# Side-chain replacements in a minibinder against a GNAT acetyltransferase domain

The starting design is a 66-residue minibinder, modelled with its first strand running along a strand of the target, an acetyltransferase (GNAT) domain-containing protein from Bacillota.

Target sequence: MVGSRIIGSVRAYEENNTCKVGKLIVHPDYENKGIATRLMSELEARFQHCKRYELYTGFKSERNLYLYDKLGYRKFKTIEVHDHLSFVYLEKYR

Starting design: MSEFQRKMIEDIMNKNYEKEIFIAAWYDKNGKSLRVISGKVSDPEILSDNRIRFKVDGEEYLLIIA

Predicted structure:
């Protein structure tokens, strides 16, 4: 597909039967239109053999935290990088 | 360059392990159907100040910066 304007993406890889989910990105004009949910659904279907899904996001990423909670992800650790930056790690078991 | 386009370019240009799968979405020309692709990203190349070219499972895509 030459000339496509991509509006959202997510990445993943498998490690030890865990799907490591990467950066979820959605164009701001397309928020609240189910794009992120669709991307995560396609990702989980592609990796449906995995027993566990793991990801992290910035602690200030309220939209992503809300989304992941709705999808069944649960916080399991938080790592503070410095005074104003923390990463929240979330997981989901099949 | 928009913040979204900057993030997408940075993500696509990021070097990743061979097993990483990229999942991406766009609306069709009518704006009514959400299309999804998935596969391995390869051969990312910045073509100009508003274009990046890359492949997903060998199929070529162009991200156009408004």
């Amino acid at each position: 597909m030459v000339g496509s304007r991509i509006i959202g993406s997510v990445r993943a890889y498998e490690e030890n039967n865990t799907c490591k989910v990467g950066k979820l990105i959605v164009h701001p004009d397309y928020e609240n239109k189910g794009i992120a949910t669709r991307l995560m659904s396609e990702l989980e279907a592609r990796f449906q053999h995995c027993k566990r899904y793991e990801l992290y996001t910035g602690f200030k990423s309220e939209r992503n935290l809300y989304l992941y909670d709705k999808l069944g992800y649960r916080k399991f650790k938080t790592i503070e990088v410095h005074d104003h930056l923390s990463f929240v790690y979330l997981e989901k078991y099949r | 360059m928009s913040e979204f386009q900057r993030k997408m370019i940075e993500d696509i240009m990021n070097k990743n392990y061979e097993k990483e799968i990229f999942i991406a979405a766009w609306y069709d020309k009518n704006g009514k159907s959400l299309r999804v692709i998935s596969g391995k990203v390869s051969d990312p190349e910045i073509l100009s100040d508003n274009r990046i070219r890359f492949k997903v499972d060998g199929e070529e895509y162009l991200l156009i910066i408004a």

Binder residues I21, I23 and A25 form backbone hydrogen bonds with the target strand between I7 and A12, and their side chains face a target helix bearing L39, L43 and F47. The binder's first helix sets F4 against the target's I25 to P28 loop, while binder D11 and E20 form salt bridges with target R11.

Every structure and binding outcome here comes from computation, and none is measured. Each trial makes a replacement in the working design, meaning the best variant so far.

## The paired strand and its surroundings

Trial 1 makes E59->W in the binder's fifth strand, where the glutamate has no lasting contact with the target. Introduced into the working design, it produces a predicted loss in binding. W59 lies against target R11, A12 and Y13, and the binder sits in a different pose. A large exposed aromatic may favor a competing, poorer arrangement. E59 stays.

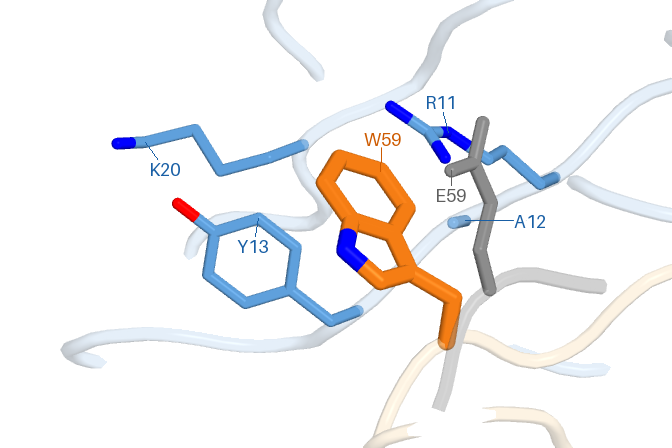
E59->W near target R11, A12, Y13 and K20, with the old binder laid onto the new pose, the old side chain gray, the new one orange and target residues blue. Here and below, any dashes link polar atoms that lie close in one sampled model; the text goes by what most predictions agree on, which may be fewer bonds.

Trial 2 makes I23->V in the first strand, where the isoleucine pairs with the backbone of target V10 and touches V10 and L43. Predicted binding is flat against the working design. Valine keeps those contacts and also meets target L39 and E42. Both residues are beta-branched, hydrophobic and suited to strands, which probably makes them interchangeable here. I23 stays.

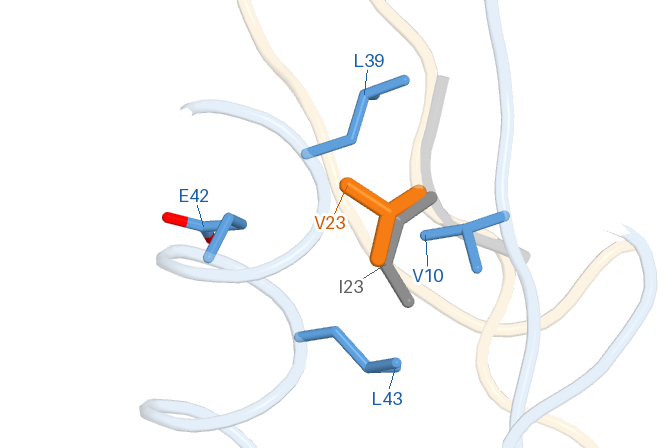
I23->V with target V10, L39, E42 and L43.

Trial 3 makes I12->L at a first-helix position that only grazes target R11. Following this replacement, the target is expected to be bound better than by the working design. Leucine also just brushes R11, and binder D11 and F54 lose some packing, so the contacts do not explain the gain. Leucine's greater preference for helices may contribute. L12 is carried forward.

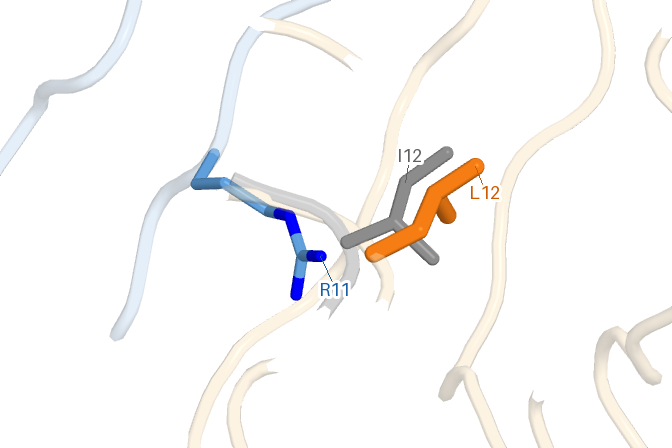
I12->L with target R11.

Trial 4 makes A25->L in the first strand, where the alanine pairs with the backbone of target I7 and G8 and touches L39. With this replacement, the modelled interaction is reinforced. Leucine preserves those contacts and extends to I35 and R38 on the target helix, taking over from binder L34 and V36. It probably fills hydrophobic space that a methyl group leaves open. L25 is carried forward.

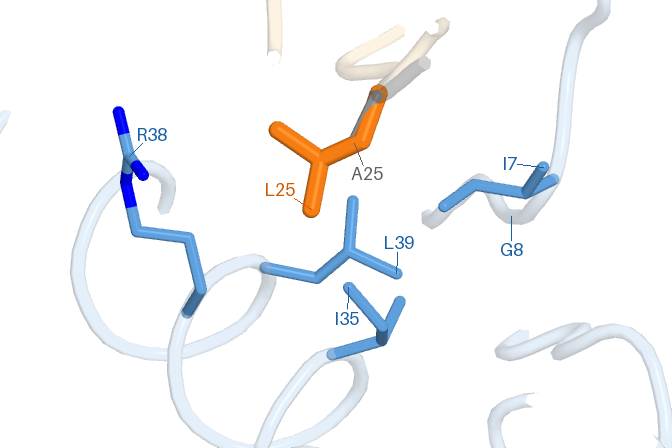
A25->L with target I7, G8, I35, R38 and L39.

## Around target R11 and the K23 to Y30 loop

Trial 5 makes D11->Y in the first helix. The aspartate has a salt bridge and a backbone hydrogen bond to target R11, and rests against R11 and I25. Should tyrosine be adopted, the target is predicted to be held more weakly. Y11 keeps the hydrogen bond and touches target K23 and I25, but the salt bridge is gone. The ring's packing apparently cannot replace a small acid beside the arginine. D11 stays.

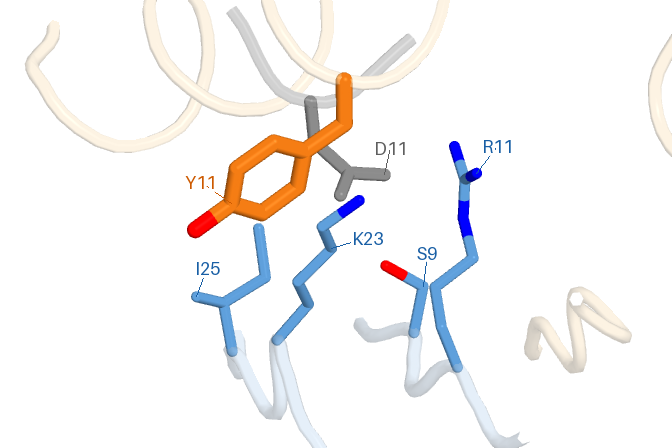
D11->Y with target S9, R11, K23 and I25.

Trial 6 makes F4->H in the same helix, where the phenylalanine now nestles between target I6, I7 and G8 and the loop residues I25 to P28. Against the working design, it likely loses on computed binding. Histidine reaches only target V26, H27 and P28. Its smaller, more polar ring seems unable to span this largely hydrophobic site from loop to strand. F4 stays.

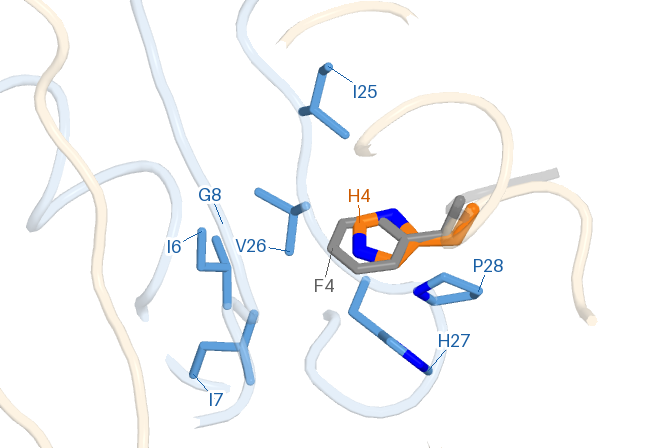
F4->H with target I6 to G8 and I25 to P28.

Trial 7 makes Y27->Q in the first strand, where the tyrosine pairs with the backbone of target R5 and lies against I7 and Y30. In the working design, this produces a loss in predicted binding. Glutamine keeps the pairing and the I7 contact and adds hydrogen bonds to target S4, R5 and Y30, while binder F4 and I23 lose some packing. Polar bonds, which compete with water, may be a poor exchange for a broad aromatic face. Y27 stays.

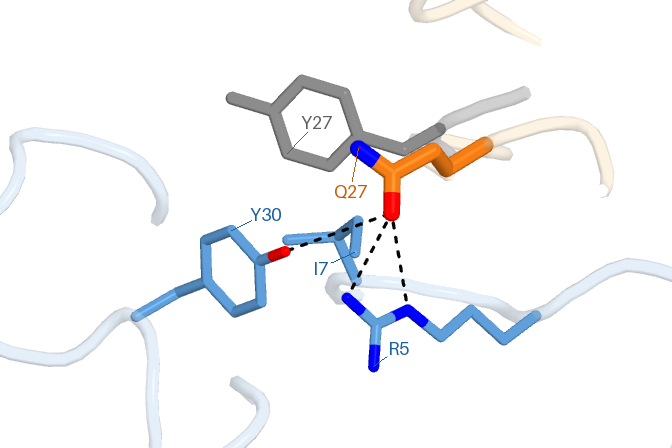
Y27->Q with target R5, I7 and Y30.

Trial 8 makes D11->E, lengthening the acid that engages target R11 and touches I25. Computed binding is down against the working design. The salt bridge survives, but packing against R11 does not. Binder N16 also loses its hydrogen bond to target R11, and binder E20 its salt bridge to target K23. Charge alone seems insufficient, and the extra methylene may unsettle the surrounding polar network. D11 stays.

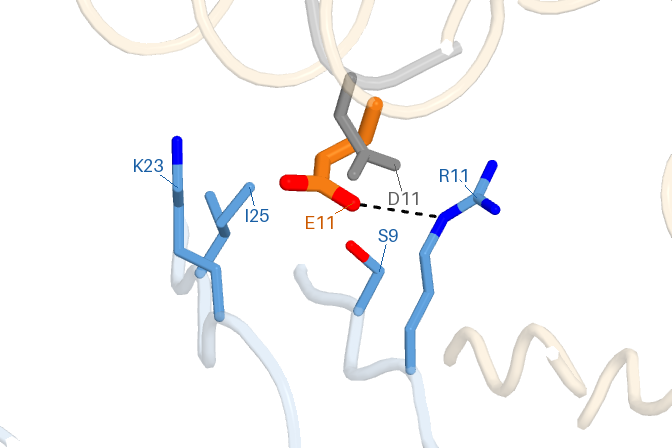
D11->E with target S9, R11, K23 and I25.

Trial 9 makes Y17->L in a binder loop, where the tyrosine leans on target Y13. Following the replacement, the target is expected to be bound about as well as before. Leucine makes no persistent target contact, and other contacts shift, including those at the binder's C-terminus. The meeting of the tyrosines probably contributes little. Y17 stays.

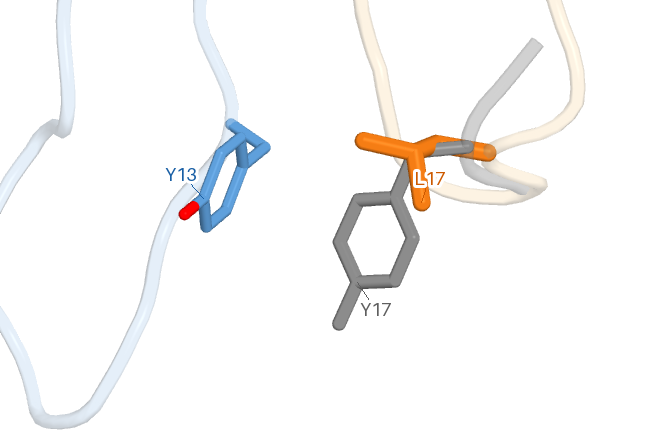
Y17->L with target Y13.

Trial 10 makes D11->P at the helix position that bonds to target R11 and rests on I25. With proline here, the predicted interaction is severely undermined. P11 touches target R11 and K23 without the salt bridge or backbone hydrogen bond, and binder N16 also loses its bond to R11. Proline has no amide hydrogen and tends to distort helices, which probably compounds the loss of aspartate. D11 stays.

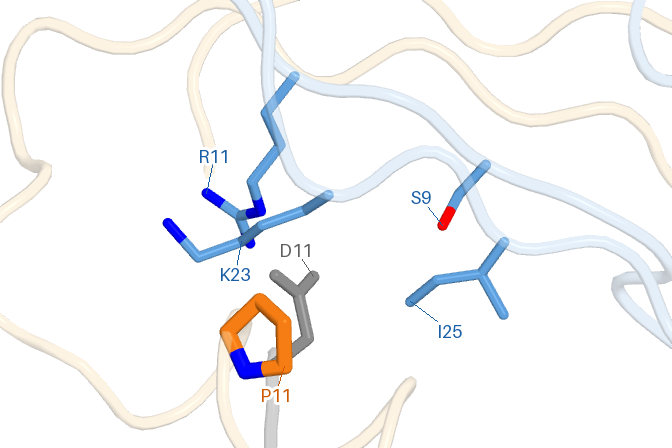
D11->P with target S9, R11, K23 and I25.

## The middle of the paired strand

Trial 11 makes L25->M, where the leucine pairs with target I7 and G8 and sits against I35, R38 and L39. Should methionine be adopted, the target is expected to be held more weakly. It meets the same residues, although binder F4, I23 and K29 each lose some packing. The local contacts do not explain the difference, but branched leucine may fit more snugly than flexible methionine. L25 stays.

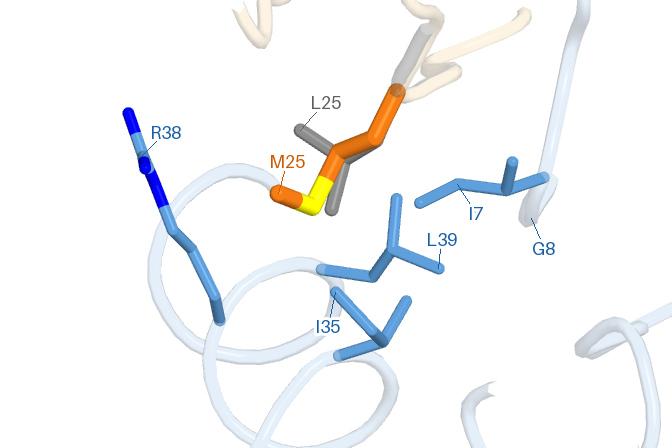
L25->M with target I7, G8, I35, R38 and L39.

Trial 12 makes A24->R, where the alanine touches target S9. Against the working design, it likely loses on modelled binding, and by a wide margin. The arginine finds no stable partner on the target, and the binder changes pose. A plausible reading is that the original arrangement has no room for a long, charged side chain here. A24 stays.

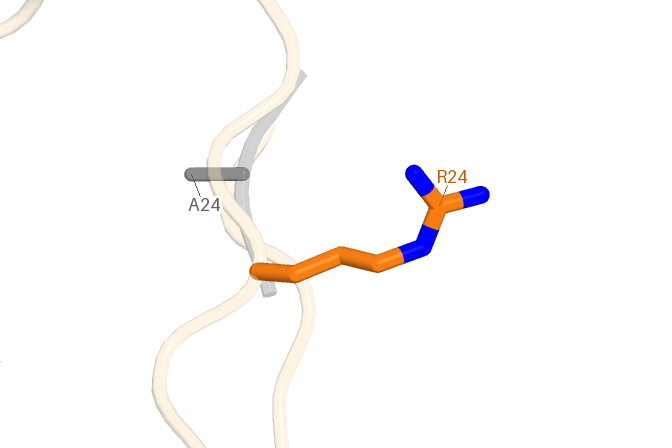
A24->R, with the old binder laid onto the new pose and no target residue near enough to draw.

Trial 13 makes I23->R, where the isoleucine pairs with target V10 and now touches V10, E42 and L43. Introduced into the working design, it produces a predicted loss in binding. Arginine keeps the backbone pairing and forms a salt bridge with target E42, but gives up packing against V10 and L43. Since valine is tolerated, covering this hydrophobic patch appears to matter more than matching the nearby charge. I23 stays.

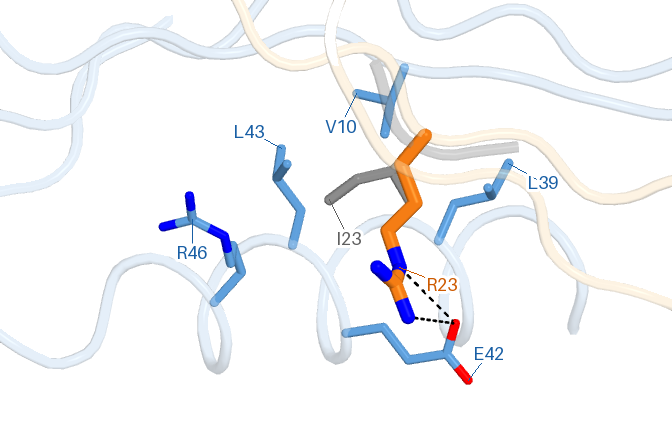
I23->R with target V10, L39, E42, L43 and R46.

## The flanks of the strand pairing

Trial 14 makes A66->P at the binder's C-terminus, where the alanine touches target R5 and H27 and pairs with the backbone of I6. Predicted binding is up against the working design. Proline stays against R5 and H27 but lacks the backbone bond, so the contacts offer no explanation. Its ring may hold an otherwise mobile terminus in a suitable shape. P66 is carried forward.

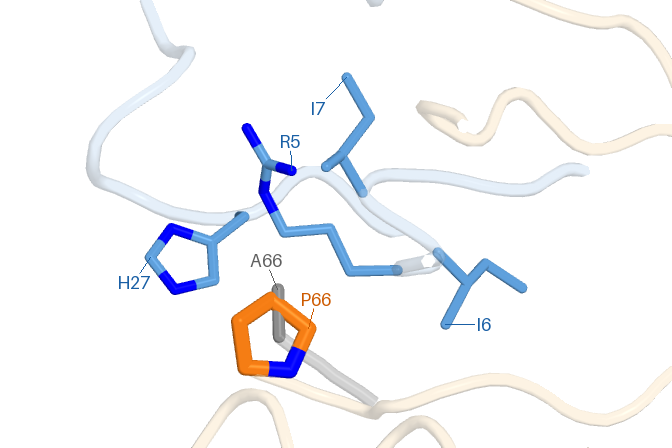
A66->P with target R5, I6, I7 and H27.

Trial 15 makes Y27->L, replacing the ring that lies against target I7 and Y30. Following this replacement, the target is predicted to be bound worse than by the working design. Leucine keeps both neighbors and the backbone pairing with target R5, while binder M8, D11 and I23 lose some packing. Taken with glutamine, this suggests that the site prefers tyrosine's size and flat shape, beyond simple hydrophobicity. Y27 stays.

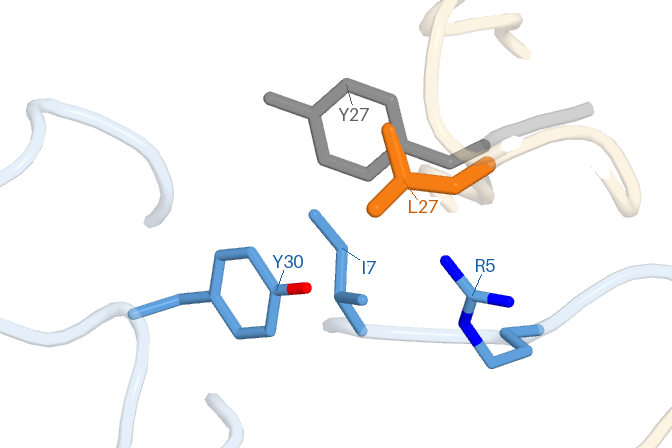
Y27->L with target R5, I7 and Y30.

Trial 16 makes V36->T in the second strand, where the valine touches target E42. The computed interaction is essentially undisturbed. Threonine keeps that contact, and binder L34 now meets target R38. The side chains are similar in shape, and a hydroxyl is probably easy to accommodate beside a charged surface. V36 stays.

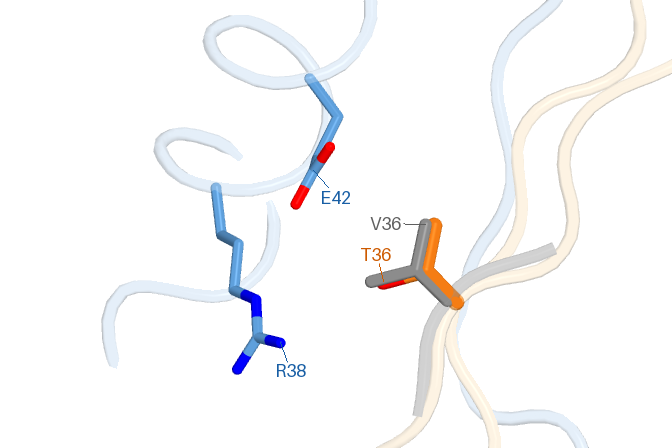
V36->T with target R38 and E42.

Trial 17 makes Y27->E, where the tyrosine pairs with target R5 and rests on I7 and Y30. Should glutamate be adopted, the target is expected to be held far more weakly. It retains those contacts and adds a hydrogen bond to Y30, while binder M8, D11 and L63 lose some packing. The drop is larger than with neutral glutamine or leucine, suggesting a cost for partly burying a charge on top of losing the ring. Y27 stays.

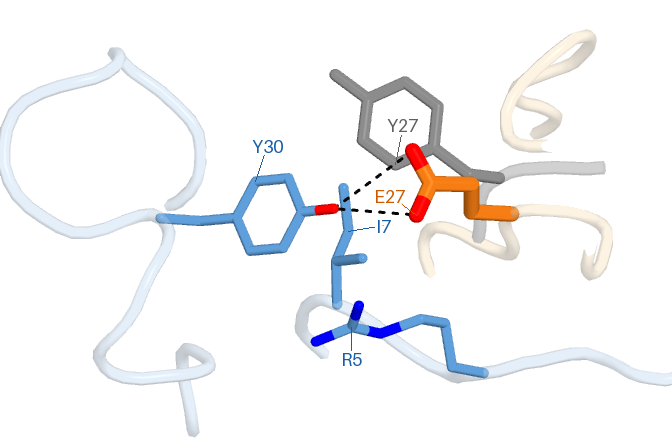
Y27->E with target R5, I7 and Y30.

Trial 18 makes F4->Y, where the phenylalanine sits against target I7 and I25 to P28. Against the working design, it likely ties on predicted binding. Tyrosine preserves that packing and adds hydrogen bonds to the backbone of target I6, I7 and G8. These may only repay the cost of stripping water from the hydroxyl. F4 stays.

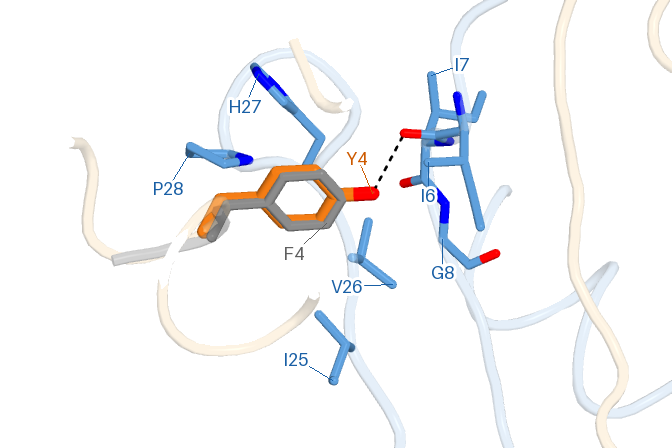
F4->Y with target I6 to G8 and I25 to P28.

## The whole interface

The best design overall carries I12->L/A25->L/A66->P. Its predicted binding is far better than that of the starting design, and its interface is modelled with confidence.

Final design: MSEFQRKMIEDLMNKNYEKEIFIALWYDKNGKSLRVISGKVSDPEILSDNRIRFKVDGEEYLLIIP

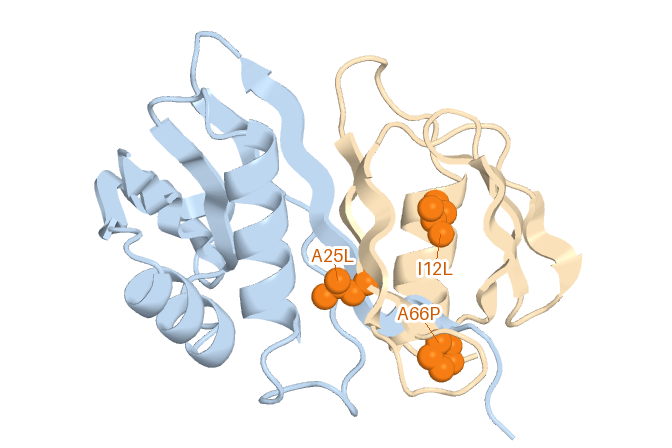
The final complex, with the target pale blue, the binder pale orange and the side chains of I12->L/A25->L/A66->P as orange spheres.

The predictions favor a binder whose strand, from I21 to Y27, pairs with the target between R5 and A12 and turns hydrophobic side chains toward the target helix. On the binder, that means isoleucine or valine at 23, leucine over alanine or methionine at 25, and a small residue such as alanine at 24. They also favor large aromatics beside target I7 and the neighboring loop: phenylalanine or tyrosine at binder position 4, and tyrosine at 27. Target R11 is best served by aspartate at binder position 11, supported by N16 and E20.

Leucine at binder position 12 and proline at 66 are favored, possibly for their effect on backbone shape, while positions 17 and 36 tolerate the replacements tried. The predictions argue most strongly against proline at 11, arginine at 24 and glutamate at 27. They also disfavor histidine at 4, tryptophan at 59, and trading hydrophobic packing at 23 or 27 for a new salt bridge or hydrogen bonds.